# Shaping an antibody against a Vibrio phosphopantetheine attachment site domain

The target was a phosphopantetheine attachment site domain protein from Vibrio: MEERLLAIWMDVSQLDNIDRDMTVFELGLDSIKVIDISEQIYKEMKIRLEWEEFNVISTFNDTLSLLNEKKALLENA

The starting binder was an antibody Fv: VH: QVQLVQSGAEVKKPGASVKVSCKASGYIIGDYYTNWVRQAPGQGLEWMGEISRYDRWTYYDEKFQGRVTMTRDTSISTAYMELSRLRSDDTAVYYCARSDFGTPENKYYWGQGTTVTVSS VL: DIQMTQSPSFLSASVGDRVTITCRASQSVISYLAWYQQKPEKAPKRLIYKISTLDSGVPSRFSGSGSGTEFTLTISSLQPEDFATYYCQQYITPPETFGQGTKLEIK

A model of the two together, with the target as the first chain:
Amino acid sequence: MEERLLAIWMDVSQLDNIDRDMTVFELGLDSIKVIDISEQIYKEMKIRLEWEEFNVISTFNDTLSLLNEKKALLENA
Amino acid sequence: QVQLVQSGAEVKKPGASVKVSCKASGYIIGDYYTNWVRQAPGQGLEWMGEISRYDRWTYYDEKFQGRVTMTRDTSISTAYMELSRLRSDDTAVYYCARSDFGTPENKYYWGQGTTVTVSS
Amino acid sequence: DIQMTQSPSFLSASVGDRVTITCRASQSVISYLAWYQQKPEKAPKRLIYKISTLDSGVPSRFSGSGSGTEFTLTISSLQPEDFATYYCQQYITPPETFGQGTKLEIK
């Protein structure tokens, strides 16, 4: 999960190195790029993110934690 | 004002194909998901598949894989669903729908439906 | 695939009644649960998404609750125009499956 998420962040941000505690906004991305990241997460991991969970103030680490929680919940059904 | 207008009713023979159109107005069709859902007479709703924002992928329910194709022509604001090798149990009303999950607005709109009848 | 099972399949009630419809998922859908209303010979209409968020224009007598695998649609005071079939849907992962439906008949 973490490696795939990092690839998504690097692809959308066009950065070679990601500060995992910077918000999407602080990385210089806008709401269109937030939606793009969420779409790639859905494509790669089949996990949807609502705007209230993932938006311009989200960080890589926030998102990784959220996805790990969602994966655990989906597996425990 | 968002509106989805679908093509008219179709009668087909088994083995034929049908292509249902869904013309969008009031939005840019490529910026949204288009879902296709069908409903056999007296039955529930059956999700068939989706085409993503910006045409990045399509996803089809496994039962339609190999028989269904979902496309868009943004120049005429129209989405299409084509179902091939039709059989009698493909008789249904076919709906297109626009979804916008993952955005602040998150609106959902349906077309009026297209009746497809497959009979010998 | 995630199966969605509704109960009851048929429900008969009087105007003014409180009505509940239950939806159960074969695995957790977290909060990615929607409810749809469909009247005869009409397209479905989404009423609720994210378990409990009402779509715009939906009367406040409709409410949703639940979590994980079990969800409830409630109509607090049934009106004549609420005669319809109701579907739950998970949208956490494709295929985005629907419940089999609950037909609500007015006595």

The site combined three pieces of the target: a helical face from I35 to K43, a loop from K46 to E53, and another helical patch around E69, K70 and L73. Broadly, the heavy chain (HC) covered the first, the light chain (LC) covered the third, and they shared the loop.

Antibody residues always carry HC or LC here, and numbering runs sequentially along each chain. All structures and outcomes came from computation, and none was measured in the laboratory. Each mutant was made from, and compared with, the best design up to that point, called the parent sequence.

## The light chain loops

The first mutant was LC I30->Y, in CDR-L1, where isoleucine rested against target K70 and L73. By the model, it was about as likely to bind as the parent sequence. Tyrosine kept both contacts and reached target E69, adding a hydrogen bond. The extra reach brought no clear benefit in this setting, and the change was set aside.

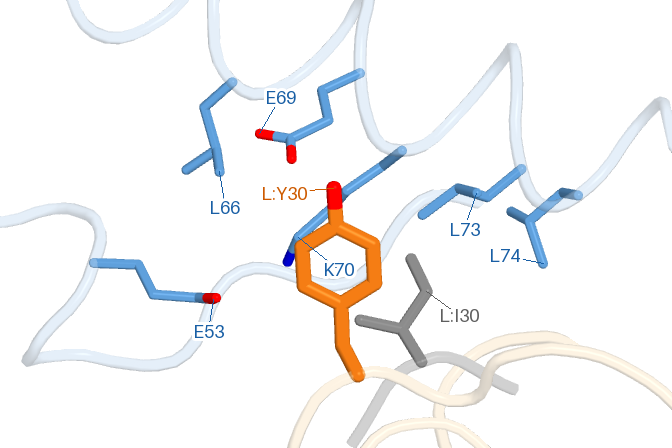
LC I30->Y is shown near target E69, K70 and L73, with the old side chain gray, the new one orange and target residues blue. Throughout, dashed lines are the polar contacts of just the one model drawn; the description keeps to bonds found in a majority of the models.

Next came LC E96->Q, in CDR-L3, where glutamate formed a salt bridge with target R48. The predicted chance of binding hardly moved. Glutamine gave up the bridge and hydrogen-bonded to target Y42, so one polar contact may have paid for the other. The parent sequence stayed.

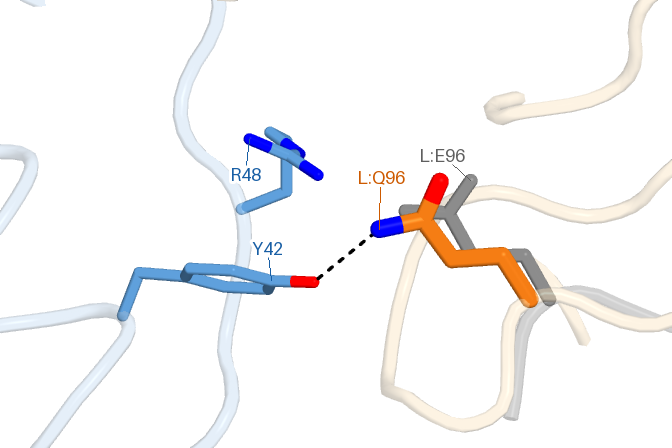
LC E96->Q is shown with target Y42 and R48.

In the same loop, LC I92->L replaced a side chain lying against target L74. Again the model found binding about equally likely. Leucine met the same residue, as one might expect of a hydrophobic side chain of equal size, and isoleucine was retained.

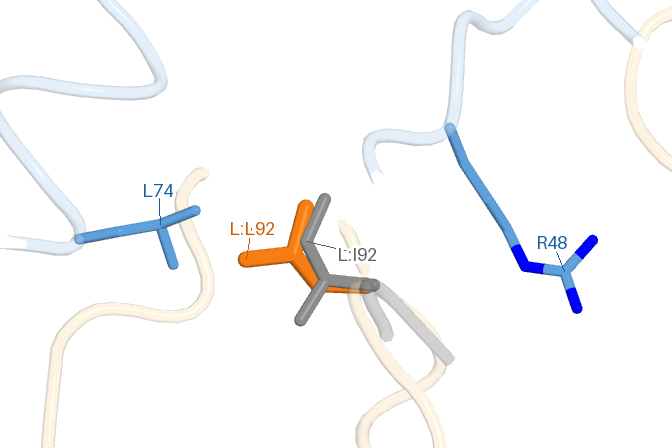
LC I92->L is shown with target R48 and L74.

## The heavy chain and the helix around E39

HC Y54->R + HC W57->F altered two positions in CDR-H2. The tyrosine had no lasting contact with the target, while the tryptophan lay across target E39, Y42 and K43. This mutant was more likely to bind, by the model, and became the parent sequence. Arginine formed salt bridges with target D36 and E39, and phenylalanine still covered Y42 and K43. A positive charge plausibly suited the acidic patch, and a smaller ring may have fitted the helix better, but this mutant could not separate the two effects.

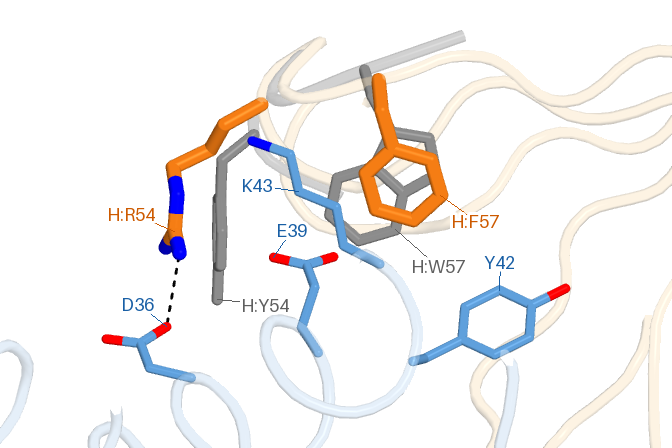
HC Y54->R + HC W57->F is shown with target D36, E39, Y42 and K43.

HC F57->Y + HC Y108->D added a hydroxyl to the ring on target Y42 and K43, and replaced a CDR-H3 tyrosine that had no regular target partner. Predicted binding became far less likely, and the pair was dropped. The model could not place the antibody reliably, leaving no contacts to interpret. The hydroxyl may have been hard to accommodate, or aspartate may have unsettled CDR-H3.

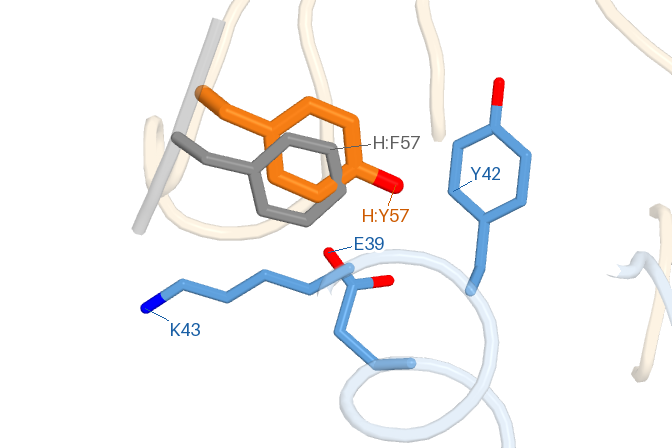
The site of HC F57->Y is shown with target E39, Y42 and K43.

Within CDR-H3 came HC G102->I + HC T103->D. The glycine only grazed target I35, L49, E50 and W51, and the threonine leaned on I35. The modelled likelihood of binding was much the same, so neither change was kept. Isoleucine settled against target I35 and W51, but aspartate made no stable contact, HC P104 left W51, and HC E50 lost its bridge to target R48. Gains and losses seem to have cancelled.

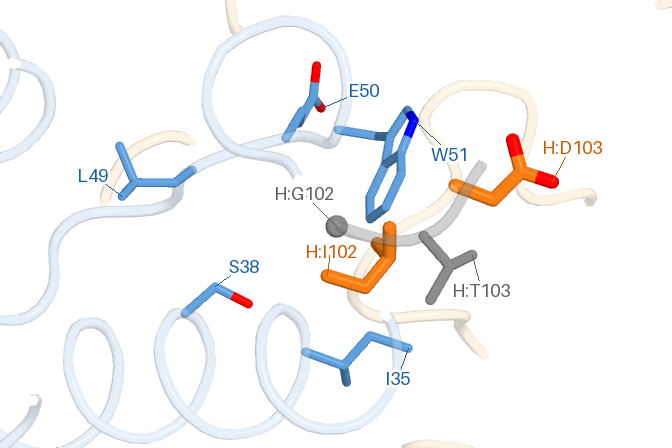
HC G102->I + HC T103->D is shown with target I35, S38 and W51.

Back in CDR-H2, HC R53->Y replaced an arginine that touched target I35 and held E39 through both a salt bridge and a backbone hydrogen bond. The model judged this mutant less likely to bind. Tyrosine still lay against both residues but made neither polar interaction, and HC T103 slipped off target I35. Packing alone apparently could not replace the pairing with E39, and arginine stayed.

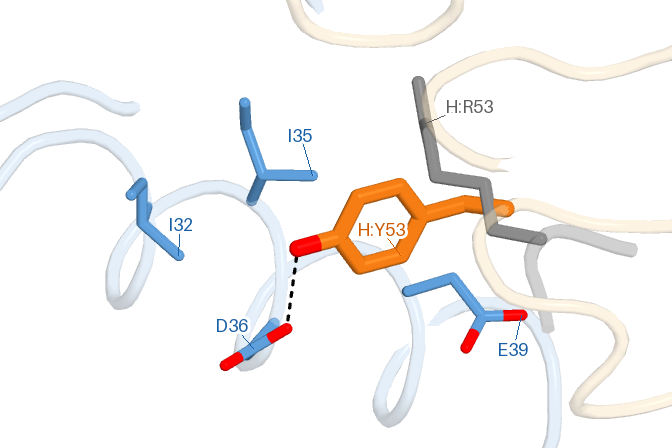
HC R53->Y is shown with target I35, D36 and E39.

Next door, HC R54->H replaced the arginine bridging target D36 and E39. Binding was predicted to be about as likely as before, although histidine found no consistent partner. The parent sequence kept arginine, but these bridges looked dispensable, hinting that the earlier gain owed something to HC F57.

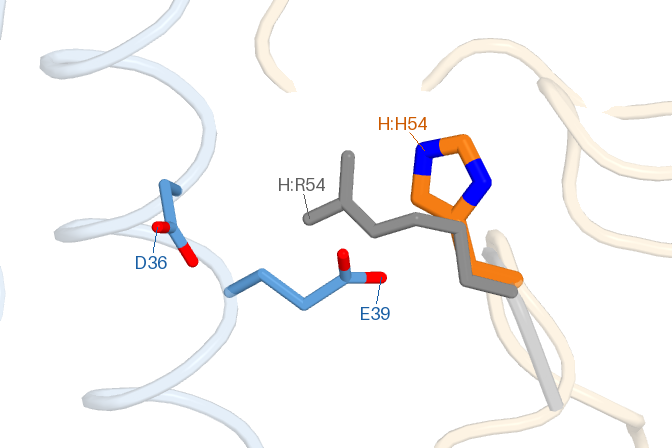
HC R54->H is shown with target D36 and E39.

## Around target Y42 and R48

HC F101->Y + LC E96->L involved both chains. The CDR-H3 phenylalanine sat against target Y42 and R48, and the glutamate paired with R48. By the model, the mutant was more likely to bind, and both changes entered the parent sequence. Tyrosine stayed on R48, while leucine only brushed Y42 and R48. Notably, target R48 lost its salt bridges to both LC E96 and HC E50, so the contacts did not explain the gain. Burying a charge costs favorable interactions with water, and leucine may have avoided that cost, but neither change was tested alone.

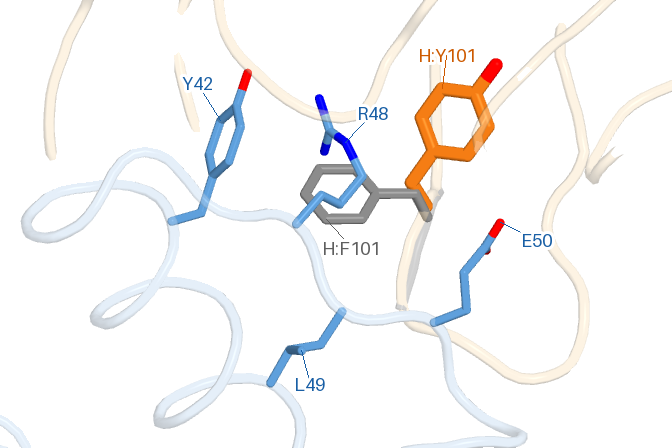
HC F101->Y is shown with target Y42, R48, L49 and E50.

HC I28->T + HC F57->W combined a CDR-H1 position lacking any steady contact with the ring that now covered target E39, Y42 and K43. Binding became less likely in the model, and the pair was discarded. Tryptophan touched E39 and K43 but not Y42, and HC R56 lost its bridges to target D36 and E39. The larger ring may have displaced its neighbor, though the accompanying change left room for doubt.

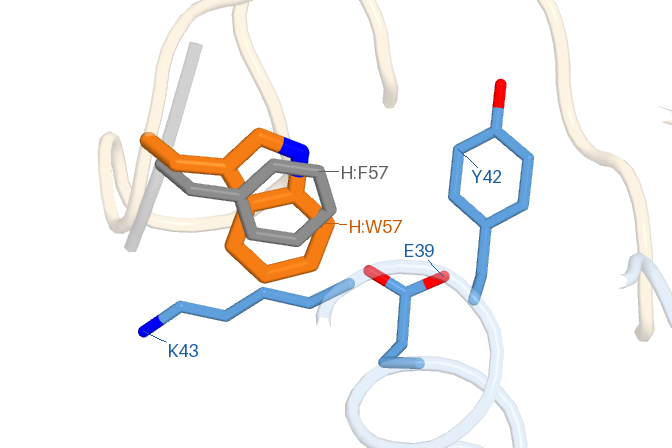
HC F57->W is shown with target E39, Y42 and K43.

HC Y101->T put a short, branched side chain in place of the ring on target R48. This mutant was computed to be less likely to bind, so tyrosine remained. Threonine still touched R48, and the contacts alone offered little explanation. Probably a broad aromatic face, whether phenylalanine or tyrosine, covered the arginine better.

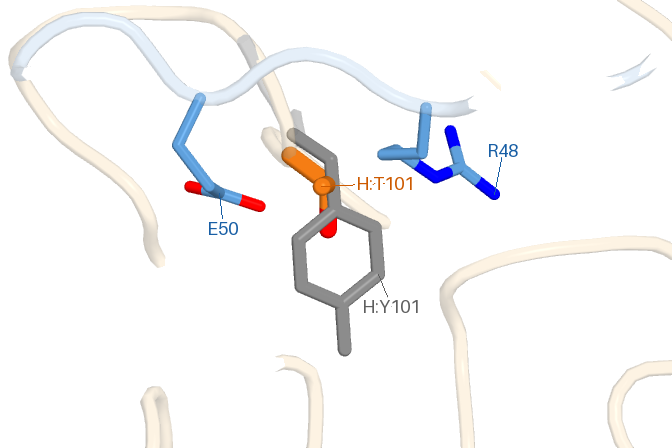
HC Y101->T is shown with target R48 and E50.

## The two helical flanks

LC I30->Y then returned on the current parent sequence, where isoleucine still rested on target K70 and L73. This time the model made binding more likely, and the change was carried forward. Tyrosine lay against E69, K70 and L73 and hydrogen-bonded to the backbone of E69. Elsewhere, HC E50 regained its bridge to target R48, and the backbone of HC G102 bonded to target E50. The intervening changes may have let the antibody sit so that the same tyrosine now paid off.

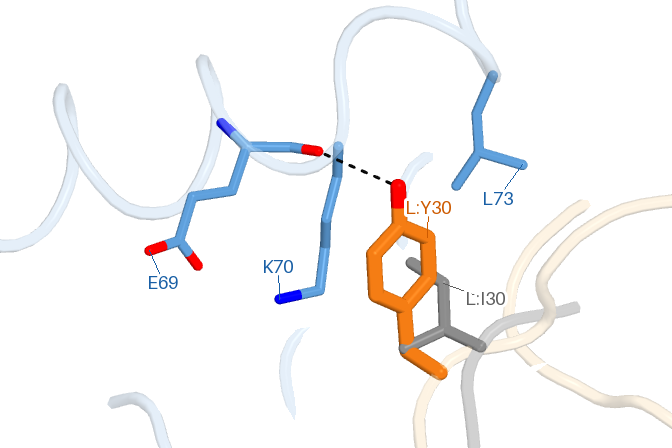
LC I30->Y is shown with target E69, K70 and L73.

HC I28->T + HC K107->S changed residues in CDR-H1 and CDR-H3, neither of which held on to the target. The predicted likelihood of binding stayed about level, and the parent sequence stood. Neither new residue engaged the target. Since HC T28 was tolerated here, tryptophan became the likelier cause of the loss when those two were paired.

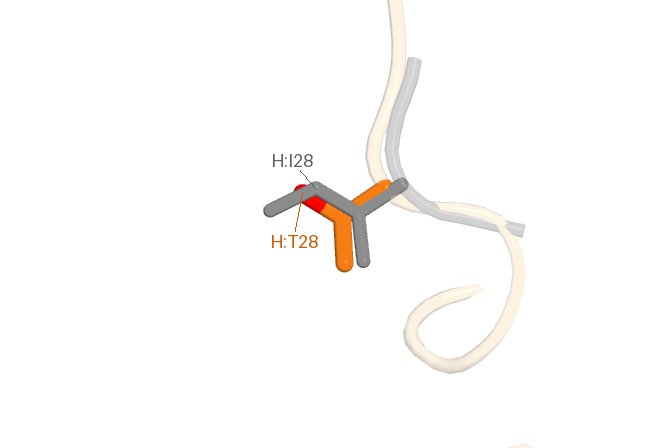
HC I28->T is shown, with no target residue near enough to draw.

In HC R54->F + LC Y30->I, the outgoing arginine bridged to target D36, and the outgoing tyrosine spanned E69, K70 and L73. The mutant was far less likely to bind, by the model, and was not kept. Phenylalanine turned to target I35, isoleucine fell short of E69, and HC Y59 lost its hold on target Y42. Undoing the tyrosine probably explained part of the drop. Because histidine had been tolerated in place of HC R54, any further harm more plausibly came from a bulky hydrophobic ring than from the missing charge.

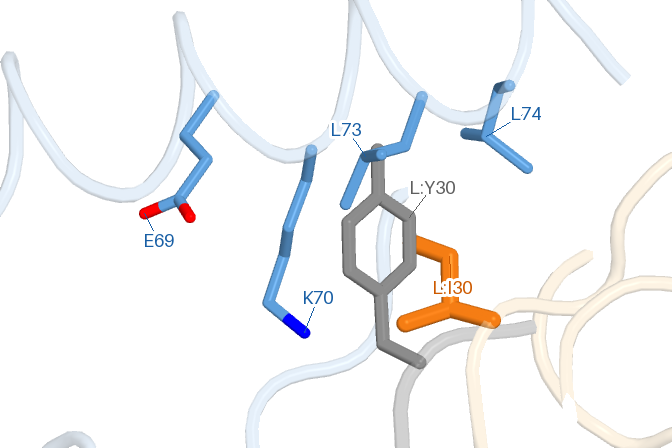
LC Y30->I is shown with target E69, K70, L73 and L74.

HC S52->H enlarged a CDR-H2 residue that had only just reached target E39. The model rated binding far less likely, and serine stayed. Histidine pressed against target Y42 and K43, while HC F57 lost E39 and Y42, and HC E50 lost its bridge to target R48. The new ring seems to have competed for a surface that was already well covered.

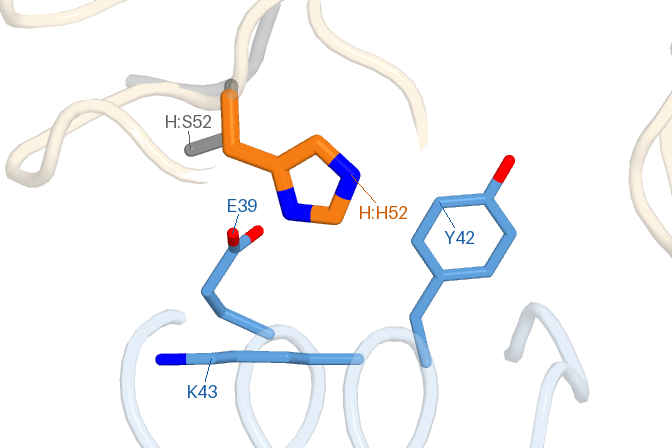
HC S52->H is shown with target E39, Y42 and K43.

## The whole interface

The best design carried HC Y54->R + HC W57->F + HC F101->Y + LC I30->Y + LC E96->L. By the model, it was far more likely to bind than the starting antibody.

Its sequence was: VH: QVQLVQSGAEVKKPGASVKVSCKASGYIIGDYYTNWVRQAPGQGLEWMGEISRRDRFTYYDEKFQGRVTMTRDTSISTAYMELSRLRSDDTAVYYCARSDYGTPENKYYWGQGTTVTVSS VL: DIQMTQSPSFLSASVGDRVTITCRASQSVYSYLAWYQQKPEKAPKRLIYKISTLDSGVPSRFSGSGSGTEFTLTISSLQPEDFATYYCQQYITPPLTFGQGTKLEIK

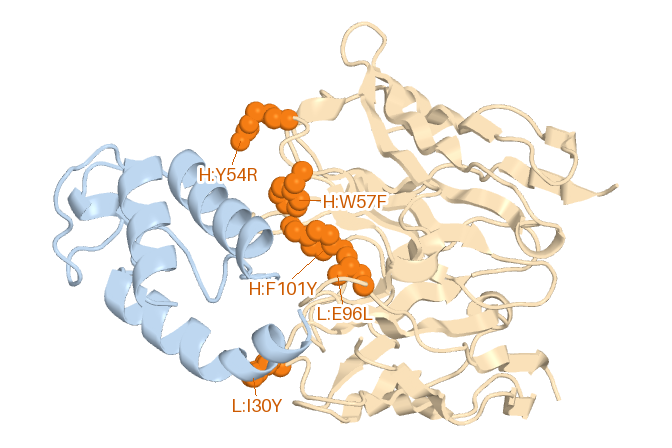
The final complex is shown with the target pale blue, the binder pale orange and side chains that differ from the start as orange spheres.

So what did this target want from a binder? On the helix around target E39, the predictions favored arginine at HC 53 to pair with the acid, phenylalanine at HC 57 across Y42 and K43, and a small serine at HC 52. Arginine and histidine served about equally at HC 54.

At target R48, they favored an aromatic ring at HC 101, best as tyrosine together with leucine at LC 96, where a salt bridge was unnecessary. On the other helix, they favored tyrosine at LC 30 reaching target E69, once the other changes were present. Unchanged residues completed the modelled interface, notably HC Y33 and HC Y59 on the first helix and LC Y32 and LC Y91 on the loop.

The predictions argued against bulk at HC 52, trading the charge at HC 53 for a ring, and shrinking HC 101. With less certainty, because they came in pairs, they also disfavored tryptophan or tyrosine at HC 57, phenylalanine at HC 54 and aspartate at HC 108.